# Building a minibinder against a *Pseudomonas* response regulator receiver domain

The target is a response regulator receiver domain-containing protein from *Pseudomonas*.

Target sequence: MNVLLVDDTEFNRTLPRVLLERYGCRVSECSNGADALRMASEDDFDCVLLDIMMPGMSGIEVCQQLRRNPTLAQLRIIAYTAHALPAETCEIMAAGFDDILIKPIDIHNLLAMVGITAK

Starting binder, a 92-residue minibinder: SHFTKKERRKYILILAGLYVAYQYMDDGEYMDMHRPPDNIKVRVTRKDGNYYVRVNGKKEHRLTKKEVEDVIDALKKNPDDALNLLASLLQQ

In silico complex, binder last:
Amino acid sequence: MNVLLVDDTEFNRTLPRVLLERYGCRVSECSNGADALRMASEDDFDCVLLDIMMPGMSGIEVCQQLRRNPTLAQLRIIAYTAHALPAETCEIMAAGFDDILIKPIDIHNLLAMVGITAK
Amino acid sequence: SHFTKKERRKYILILAGLYVAYQYMDDGEYMDMHRPPDNIKVRVTRKDGNYYVRVNGKKEHRLTKKEVEDVIDALKKNPDDALNLLASLLQQ
Repeated sequence: MNVLLVDDTEFNRTLPRVLLERYGCRVSECSNGADALRMASEDDFDCVLLDIMMPGMSGIEVCQQLRRNPTLAQLRIIAYTAHALPAETCEIMAAGFDDILIKPIDIHNLLAMVGITAK
Repeated sequence: SHFTKKERRKYILILAGLYVAYQYMDDGEYMDMHRPPDNIKVRVTRKDGNYYVRVNGKKEHRLTKKEVEDVIDALKKNPDDALNLLASLLQQ
């Protein structure tokens, strides 16, 4: 399982990375939307955990651009956000995200969304 | 918040490990974590109500459950305060 973590805050990348690596995932990281788009086009990922609130290019914009690339149609894109108010949730799902994880991450929700069976 | 970039990454890795150990690990379990560019390796062990941190195979630091709870509580308010408290507890 290859996972891309996209978040501008190092702790917000480090916590899910530690969890995912503990369960045998290969994890790549970047800190901005431009690098996320580049990495997703250059490597094969099964899942992207994508921060919504990033300076510059937002996670919404990144998701929309990923969805415009037909070679990435099967890519799972999970929104990773501190808050998901009802209106915000609607905007996230409309952008083409497959699901939402709330910070700080819960291991069971993380593993379920990336398709790993937890003990 | 006067850490070098490498020191900050080390403490962030330890903090993530303590968070996982506190929330999800059973007694007697340990977890190894690695930060490749800086070649930082951390082991966190949960044992007998305490938490043990070893960086790069060196001296093991013991933290009590209360100390770990204090660090996690600080993290909920301000991540920089959590890093400062953690650094103080580890005397680094």

Every structure described here, and every verdict on binding, was computed rather than measured in the laboratory.

## 1. Y30E

Y30E, a substitution in the binder's first strand, was predicted to be a neutral change, so the working design stayed as it was. Y30 sat at the margin of the interface, making only slight contact with the target's R22. Glutamate in its place touched R22 just as lightly. An acid near an arginine might be expected to help, but no salt bridge formed in the model, which probably explains why so marked a change of side chain mattered so little.

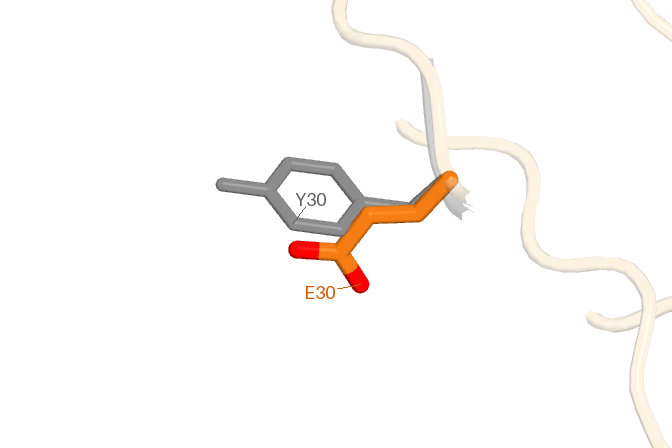
Close-up of Y30E on the binder, with the old side chain in gray and the new one in orange; no target residue is close enough to be drawn. In every panel, a dashed line is a polar contact in that particular model; the discussion ignores those that don't recur across predictions.

## 2. Y19A

Next came Y19A, in the first helix. Compared with the working design, this mutant was predicted to be worse, and it was dropped. Y19 had rested against the target's L15, and the much smaller alanine scarcely reached it. Elsewhere, the binder's R35 lost its salt bridge with the target's E29. The likeliest reason for the decline is the loss of a large aromatic side chain that had covered a greasy patch of the target.

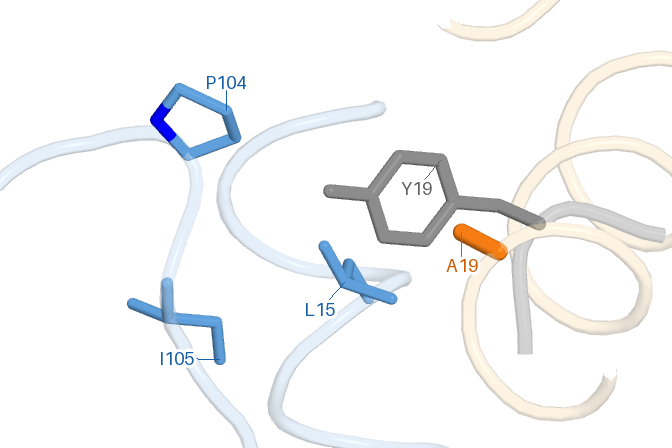
Close-up of Y19A, with the target's L15, P104 and I105.

## 3. I12E

I12E changed a residue one helical turn from the binder's R9 and A16. With it, the binder was predicted to hold the target about as tightly as the working design did, and the isoleucine was kept. I12 had nestled against the target's E10, F11 and T14. E12 kept only the F11 contact and placed its negative charge near that of E10. Other contacts shifted too: the binder's R9 gained a salt bridge with E10, while Y24 lost its hydrogen bond to the backbone of I107. The new salt bridge may have offset the poorer fit at position 12.

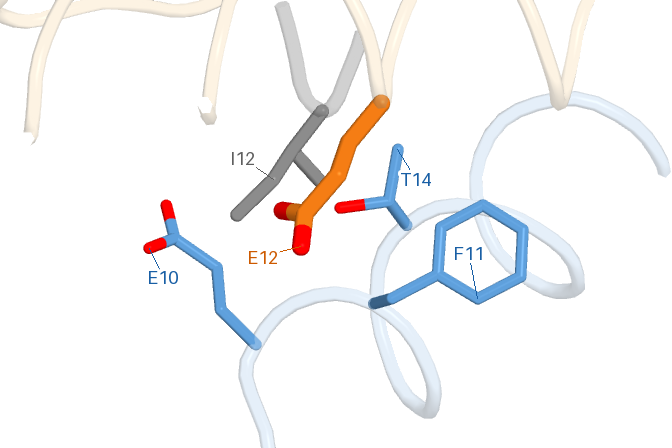
Close-up of I12E, with the target's E10, F11 and T14.

## 4. I12D

I12D put the shorter acid at the same helix position. This mutant was predicted to be a weaker hit than the working design, so I12 remained. Like glutamate, D12 still touched the target's F11 and brought a negative charge close to E10, but no compensating contact appeared elsewhere. Aspartate also has less hydrocarbon to lay against F11 than glutamate does, which may be why the two acids fared differently.

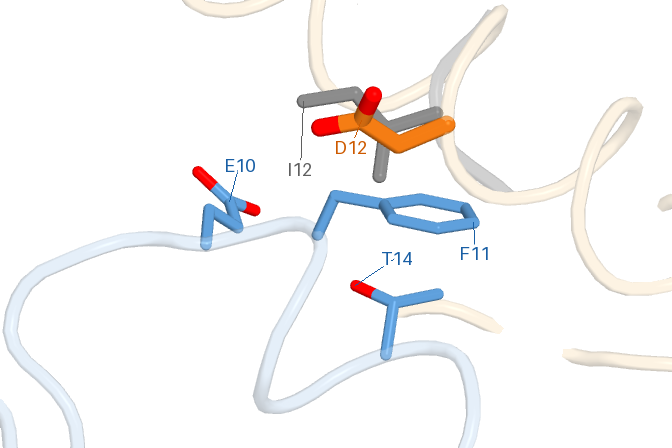
Close-up of I12D, with the target's E10, F11 and T14.

## 5. M33Q

M33Q fell in the first strand, where the methionine faced the target's V18. After this substitution the binder was expected to bind more loosely, and the working design was unchanged. Q33 made no lasting contact with the target, and the whole binder settled differently. R9 gained a salt bridge with E10 and Y19 a hydrogen bond to the backbone of I105, but A16 left T14, V20 left L19, and the binder's E29 lost its salt bridge with the target's R22. A polar side chain is probably a poor partner for V18, though the shift in pose makes the cause hard to pin down.

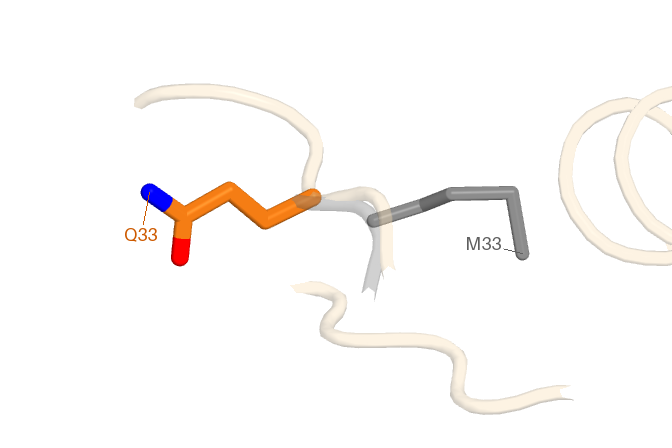
Close-up of M33Q, with the old binder laid onto the new pose; no target residue is close enough to be drawn.

## 6. I12K

I12K returned to the helix position facing E10, F11 and T14. The mutant was predicted to be a much worse binder, and it was not carried forward. Lysine might have been expected to pair with the acidic E10. Instead, the modelling gave no trustworthy arrangement of the two proteins, so there were no new contacts to read. What can be said is that opposite charge alone did not rescue the position, and the cause of so large a drop stays open.

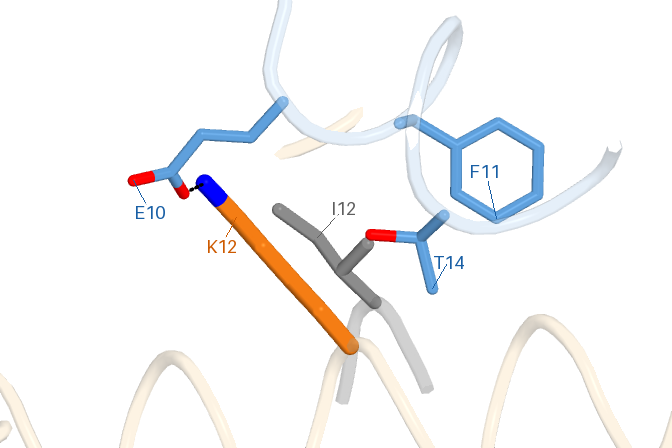
Close-up of I12K, with the target's E10, F11 and T14.

## 7. I12V

I12V kept the same position greasy and branched but trimmed it slightly. Against the working design, the mutant was predicted to be equivalent, and isoleucine was retained. V12 touched the same three target residues, E10, F11 and T14. The two side chains are close in shape and character, which probably accounts for the result.

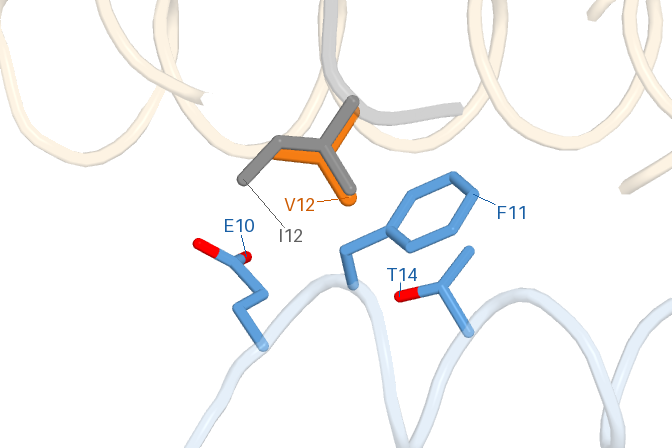
Close-up of I12V, with the target's E10, F11 and T14.

## 8. Y24K/M33H

Y24K/M33H paired a change near the end of the first helix with one in the first strand. The double mutant was predicted to hold on about as tightly as the working design, which went forward unaltered. Y24 had lain against the target's L19 and I107 and hydrogen-bonded to the I107 backbone; K24 kept I107 and gained a hydrogen bond to the target's Y23. H33 lost touch with V18, and the binder shifted. Y19 now hydrogen-bonded to the backbone of P104 and I105, while the salt bridge between the binder's E29 and the target's R22 disappeared. Gains and losses may have balanced, but the pair cannot be separated.

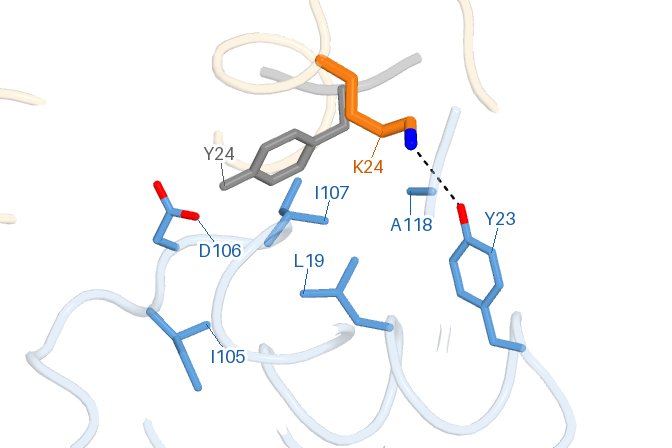
Close-up of Y24K, with the target's L19, Y23, I105, D106, I107 and A118.

## 9. A16Y

A16Y placed a large aromatic ring in the middle of the first helix, where a small alanine had sat against the target's T14 and L15. It was predicted to be a much weaker hit than the working design, and alanine stayed. No dependable complex emerged from the modelling, so the fate of individual contacts is unknown. A reasonable inference is that the helix lies too close to the target here to admit a side chain of that size.

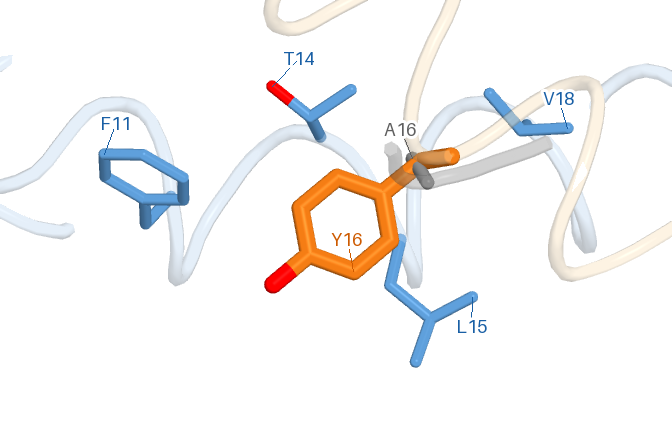
Close-up of A16Y, with the target's F11, T14, L15 and V18.

## 10. L13V/M31A

L13V/M31A trimmed two greasy residues at once, one in the first helix and one in the first strand. After these substitutions the binder was expected to bind far more loosely, and neither was kept. L13 had only grazed the target's T14, R17 and V18, whereas M31 had rested firmly on V18. The mutant yielded no reliable pose to compare. Less greasy surface may be part of the reason, but the run does not show which substitution did the damage.

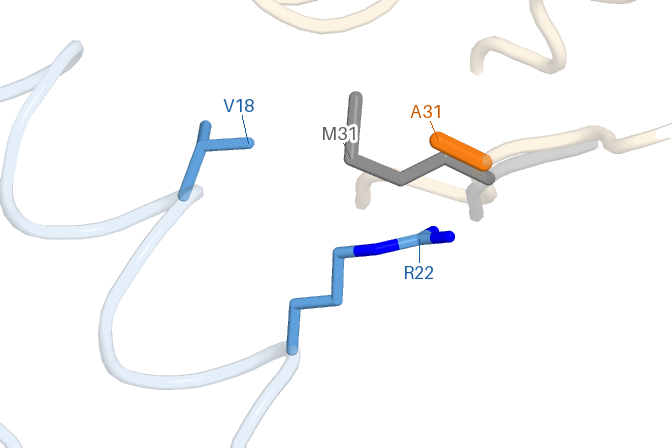
Close-up of M31A, with the target's V18 and R22.

## 11. M25F

M25F altered the loop just after the first helix. The mutant was predicted to be a better binder, and F25 became part of the working design. The contacts do not explain the gain. Phenylalanine touched the target's R22 as lightly as methionine had, and two neighboring contacts faded: Y24 with L19, and M31 with V18. An aromatic ring can sit favorably beside an arginine, but the model gives little direct support for that explanation.

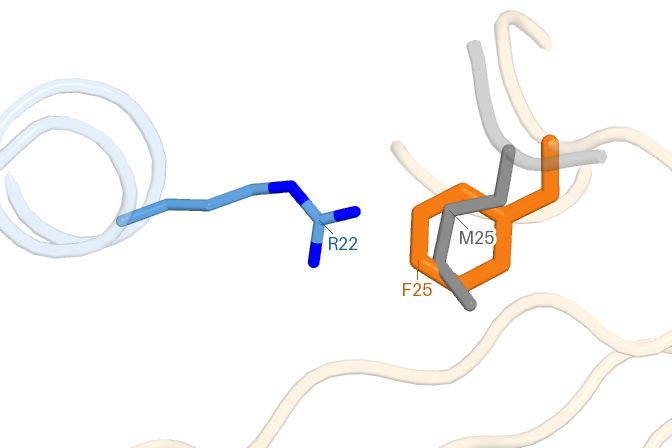
Close-up of M25F, with the target's R22.

## 12. L15P

L15P introduced a proline into the first helix, at a leucine that rested on the target's F11. Compared with the working design, now carrying F25, the mutant was predicted to be far worse, and L15 was restored. No believable complex was obtained. Proline disrupts helices, so the substitution probably harmed the scaffold that presents the neighboring contact residues, as well as removing a greasy side chain.

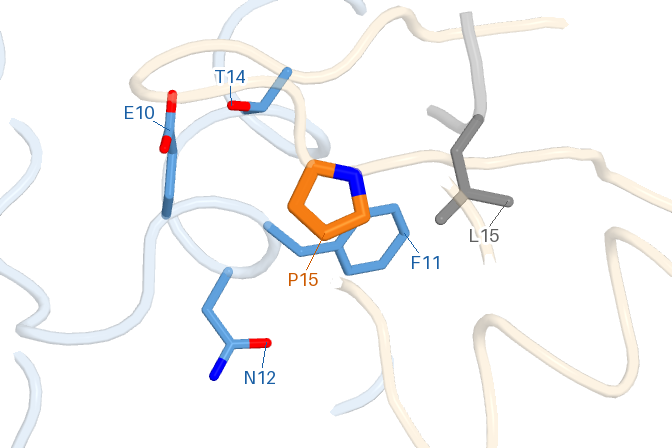
Close-up of L15P, with the variant laid onto the earlier design's pose and the target's E10, F11, N12 and T14.

## 13. A16I

A16I tested a medium-sized greasy residue at the alanine position. With it, the binder was predicted to hold the target far more loosely than the working design did, and A16 stayed. On paper the contacts looked richer: I16 reached F11, T14, L15 and V18, and M31 regained V18. The binder's L15, however, lost its place against F11. As with tyrosine, the added bulk is the likely problem, since extra contacts did not make up for it.

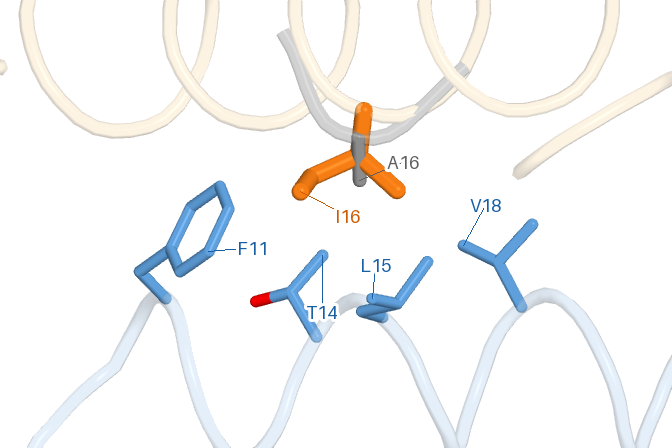
Close-up of A16I, with the target's F11, T14, L15 and V18.

## 14. L13M/V20I

L13M/V20I changed two greasy residues of the first helix for others of similar character. The double mutant was predicted to be a weaker hit than the working design, and both original residues were kept. M13 still only brushed T14. I20 reached further than V20 had, touching L15 and V18 as well as L19, and M31 met V18 again, but A16 moved off T14. Losing that close fit may have cost more than the new contacts brought, though the blame cannot be assigned to either substitution.

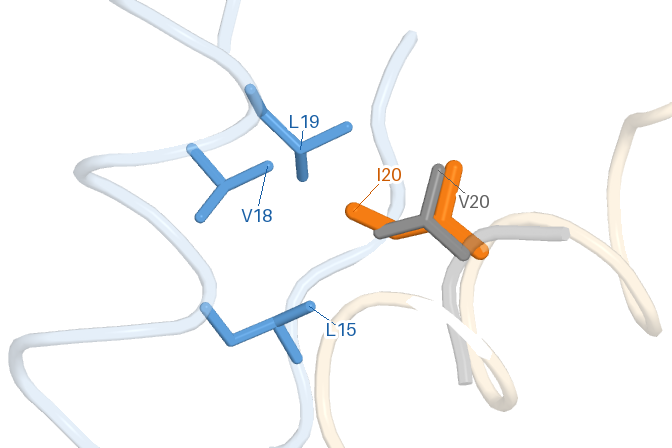
Close-up of V20I, with the target's L15, V18 and L19.

## 15. R35E/P79L

R35E/P79L joined a charge reversal in the first strand to a greasy replacement in the third helix. The binder was expected to bind tighter after the change, and both substitutions entered the working design beside F25. R35 had bridged to the target's E29 but sat uncomfortably near the positive R17; E35 formed a salt bridge with R17 instead. P79 had made no steady contact, whereas L79 lay against F11. The binder's R8 also gained a salt bridge with E10. Better charge matching and added greasy contact both fit the gain, but their shares are unknown.

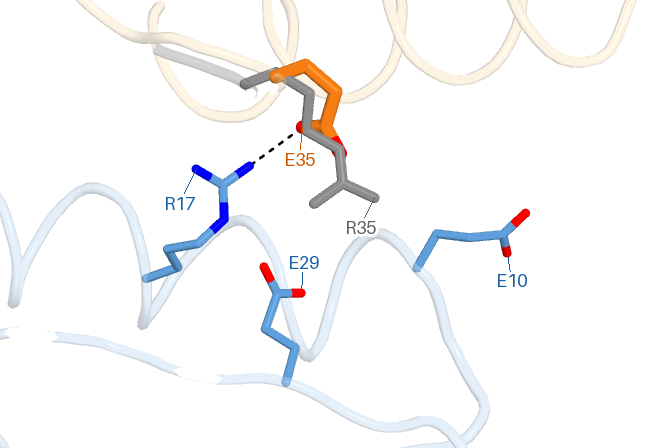
Close-up of R35E, with the target's E10, R17 and E29.

## 16. L75I

L75I was a subtle swap in the second helix, at a residue lying on the target's F11. It was predicted to be a neutral change, and leucine was retained. I75 kept the contact with F11. The two side chains have the same size and greasy character, so the position probably tolerates either shape.

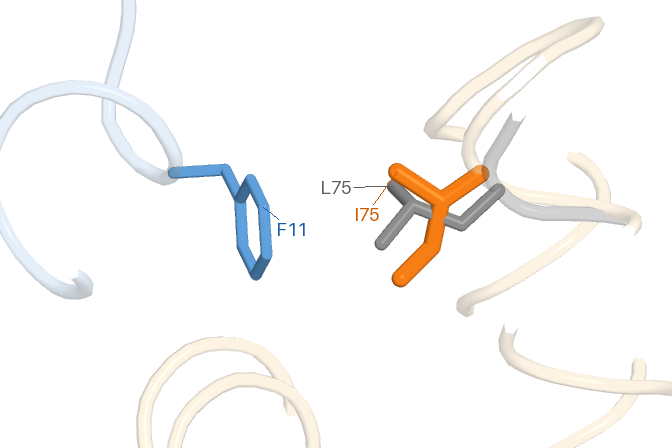
Close-up of L75I, with the target's F11.

## 17. M31N/M33F

M31N/M33F changed two strand residues facing the target together. Against the working design, the double mutant was predicted to be worse, and both methionines remained. M31 had covered V18 and R22; N31 gave up that packing for a hydrogen bond to R22. F33 still met V18. Farther away, R8 lost its salt bridge with E10, A16 left T14, and Y19 left F11. The polar asparagine may have been a poor substitute for methionine, but the paired change leaves that unproven.

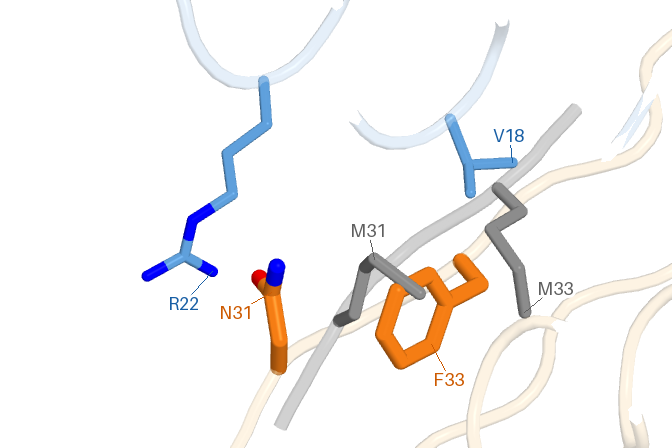
Close-up of M31N and M33F, with the target's V18 and R22.

## 18. Y24D

Y24D put an acid near the end of the first helix. With it, the binder was predicted to hold on more tightly than the working design did, so D24 was carried forward. Y24 had touched I107 and hydrogen-bonded to its backbone. D24 stayed against I107, hydrogen-bonded to the target's Y23 and formed a salt bridge with R22. Y19 moved from F11 to P104 and the backbone of I105, and E10 exchanged the binder's R8 for R9. The new pairing of opposite charges at R22 is the most plausible source of the gain.

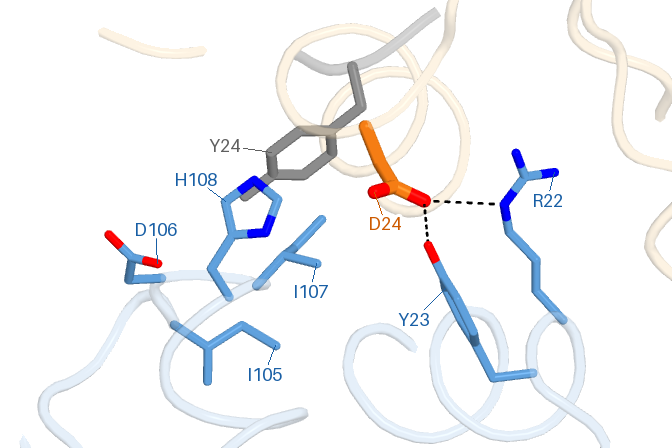
Close-up of Y24D, with the target's R22, Y23, I105, D106, I107 and H108.

## The final design

The best design overall carried M25F, R35E, P79L and Y24D, and was predicted to bind far better than the starting binder.

Final binder: SHFTKKERRKYILILAGLYVAYQDFDDGEYMDMHEPPDNIKVRVTRKDGNYYVRVNGKKEHRLTKKEVEDVIDALKKNLDDALNLLASLLQQ

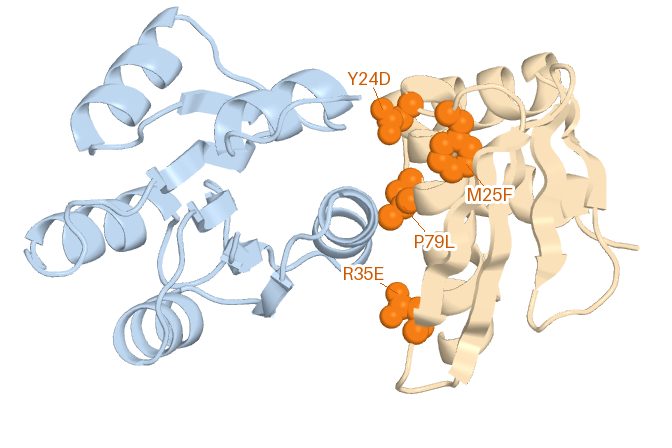
The whole final complex, with the target in pale blue, the binder in pale orange and the side chains that differ from the start as orange spheres.

## What this target wants from a binder

The predictions favor a binder whose first helix lays a mostly greasy face on the target. Position 12 suits isoleucine or valine; glutamate was tolerated, but aspartate and lysine were not. Position 15 should avoid proline, and position 16 should stay small, since both larger residues tried there fared far worse. Position 19 favors tyrosine over alanine. Around the target's F11, leucine at 75 works, as does isoleucine, and leucine at 79 is promising, although it was tested only alongside R35E.

Near the target's arginines, acids look useful where they can form a salt bridge. D24 with R22 is the clearest case; E35 with R17 is likely but was not isolated. Merely placing an acid nearby is not enough, as Y30E showed. Phenylalanine at 25 is favored for reasons the contacts leave unclear.

In the strand, methionine at 31 and 33 remains the safest choice. Glutamine at 33 was unfavorable alone, while the other changes at these two positions came only in combinations, one of them neutral.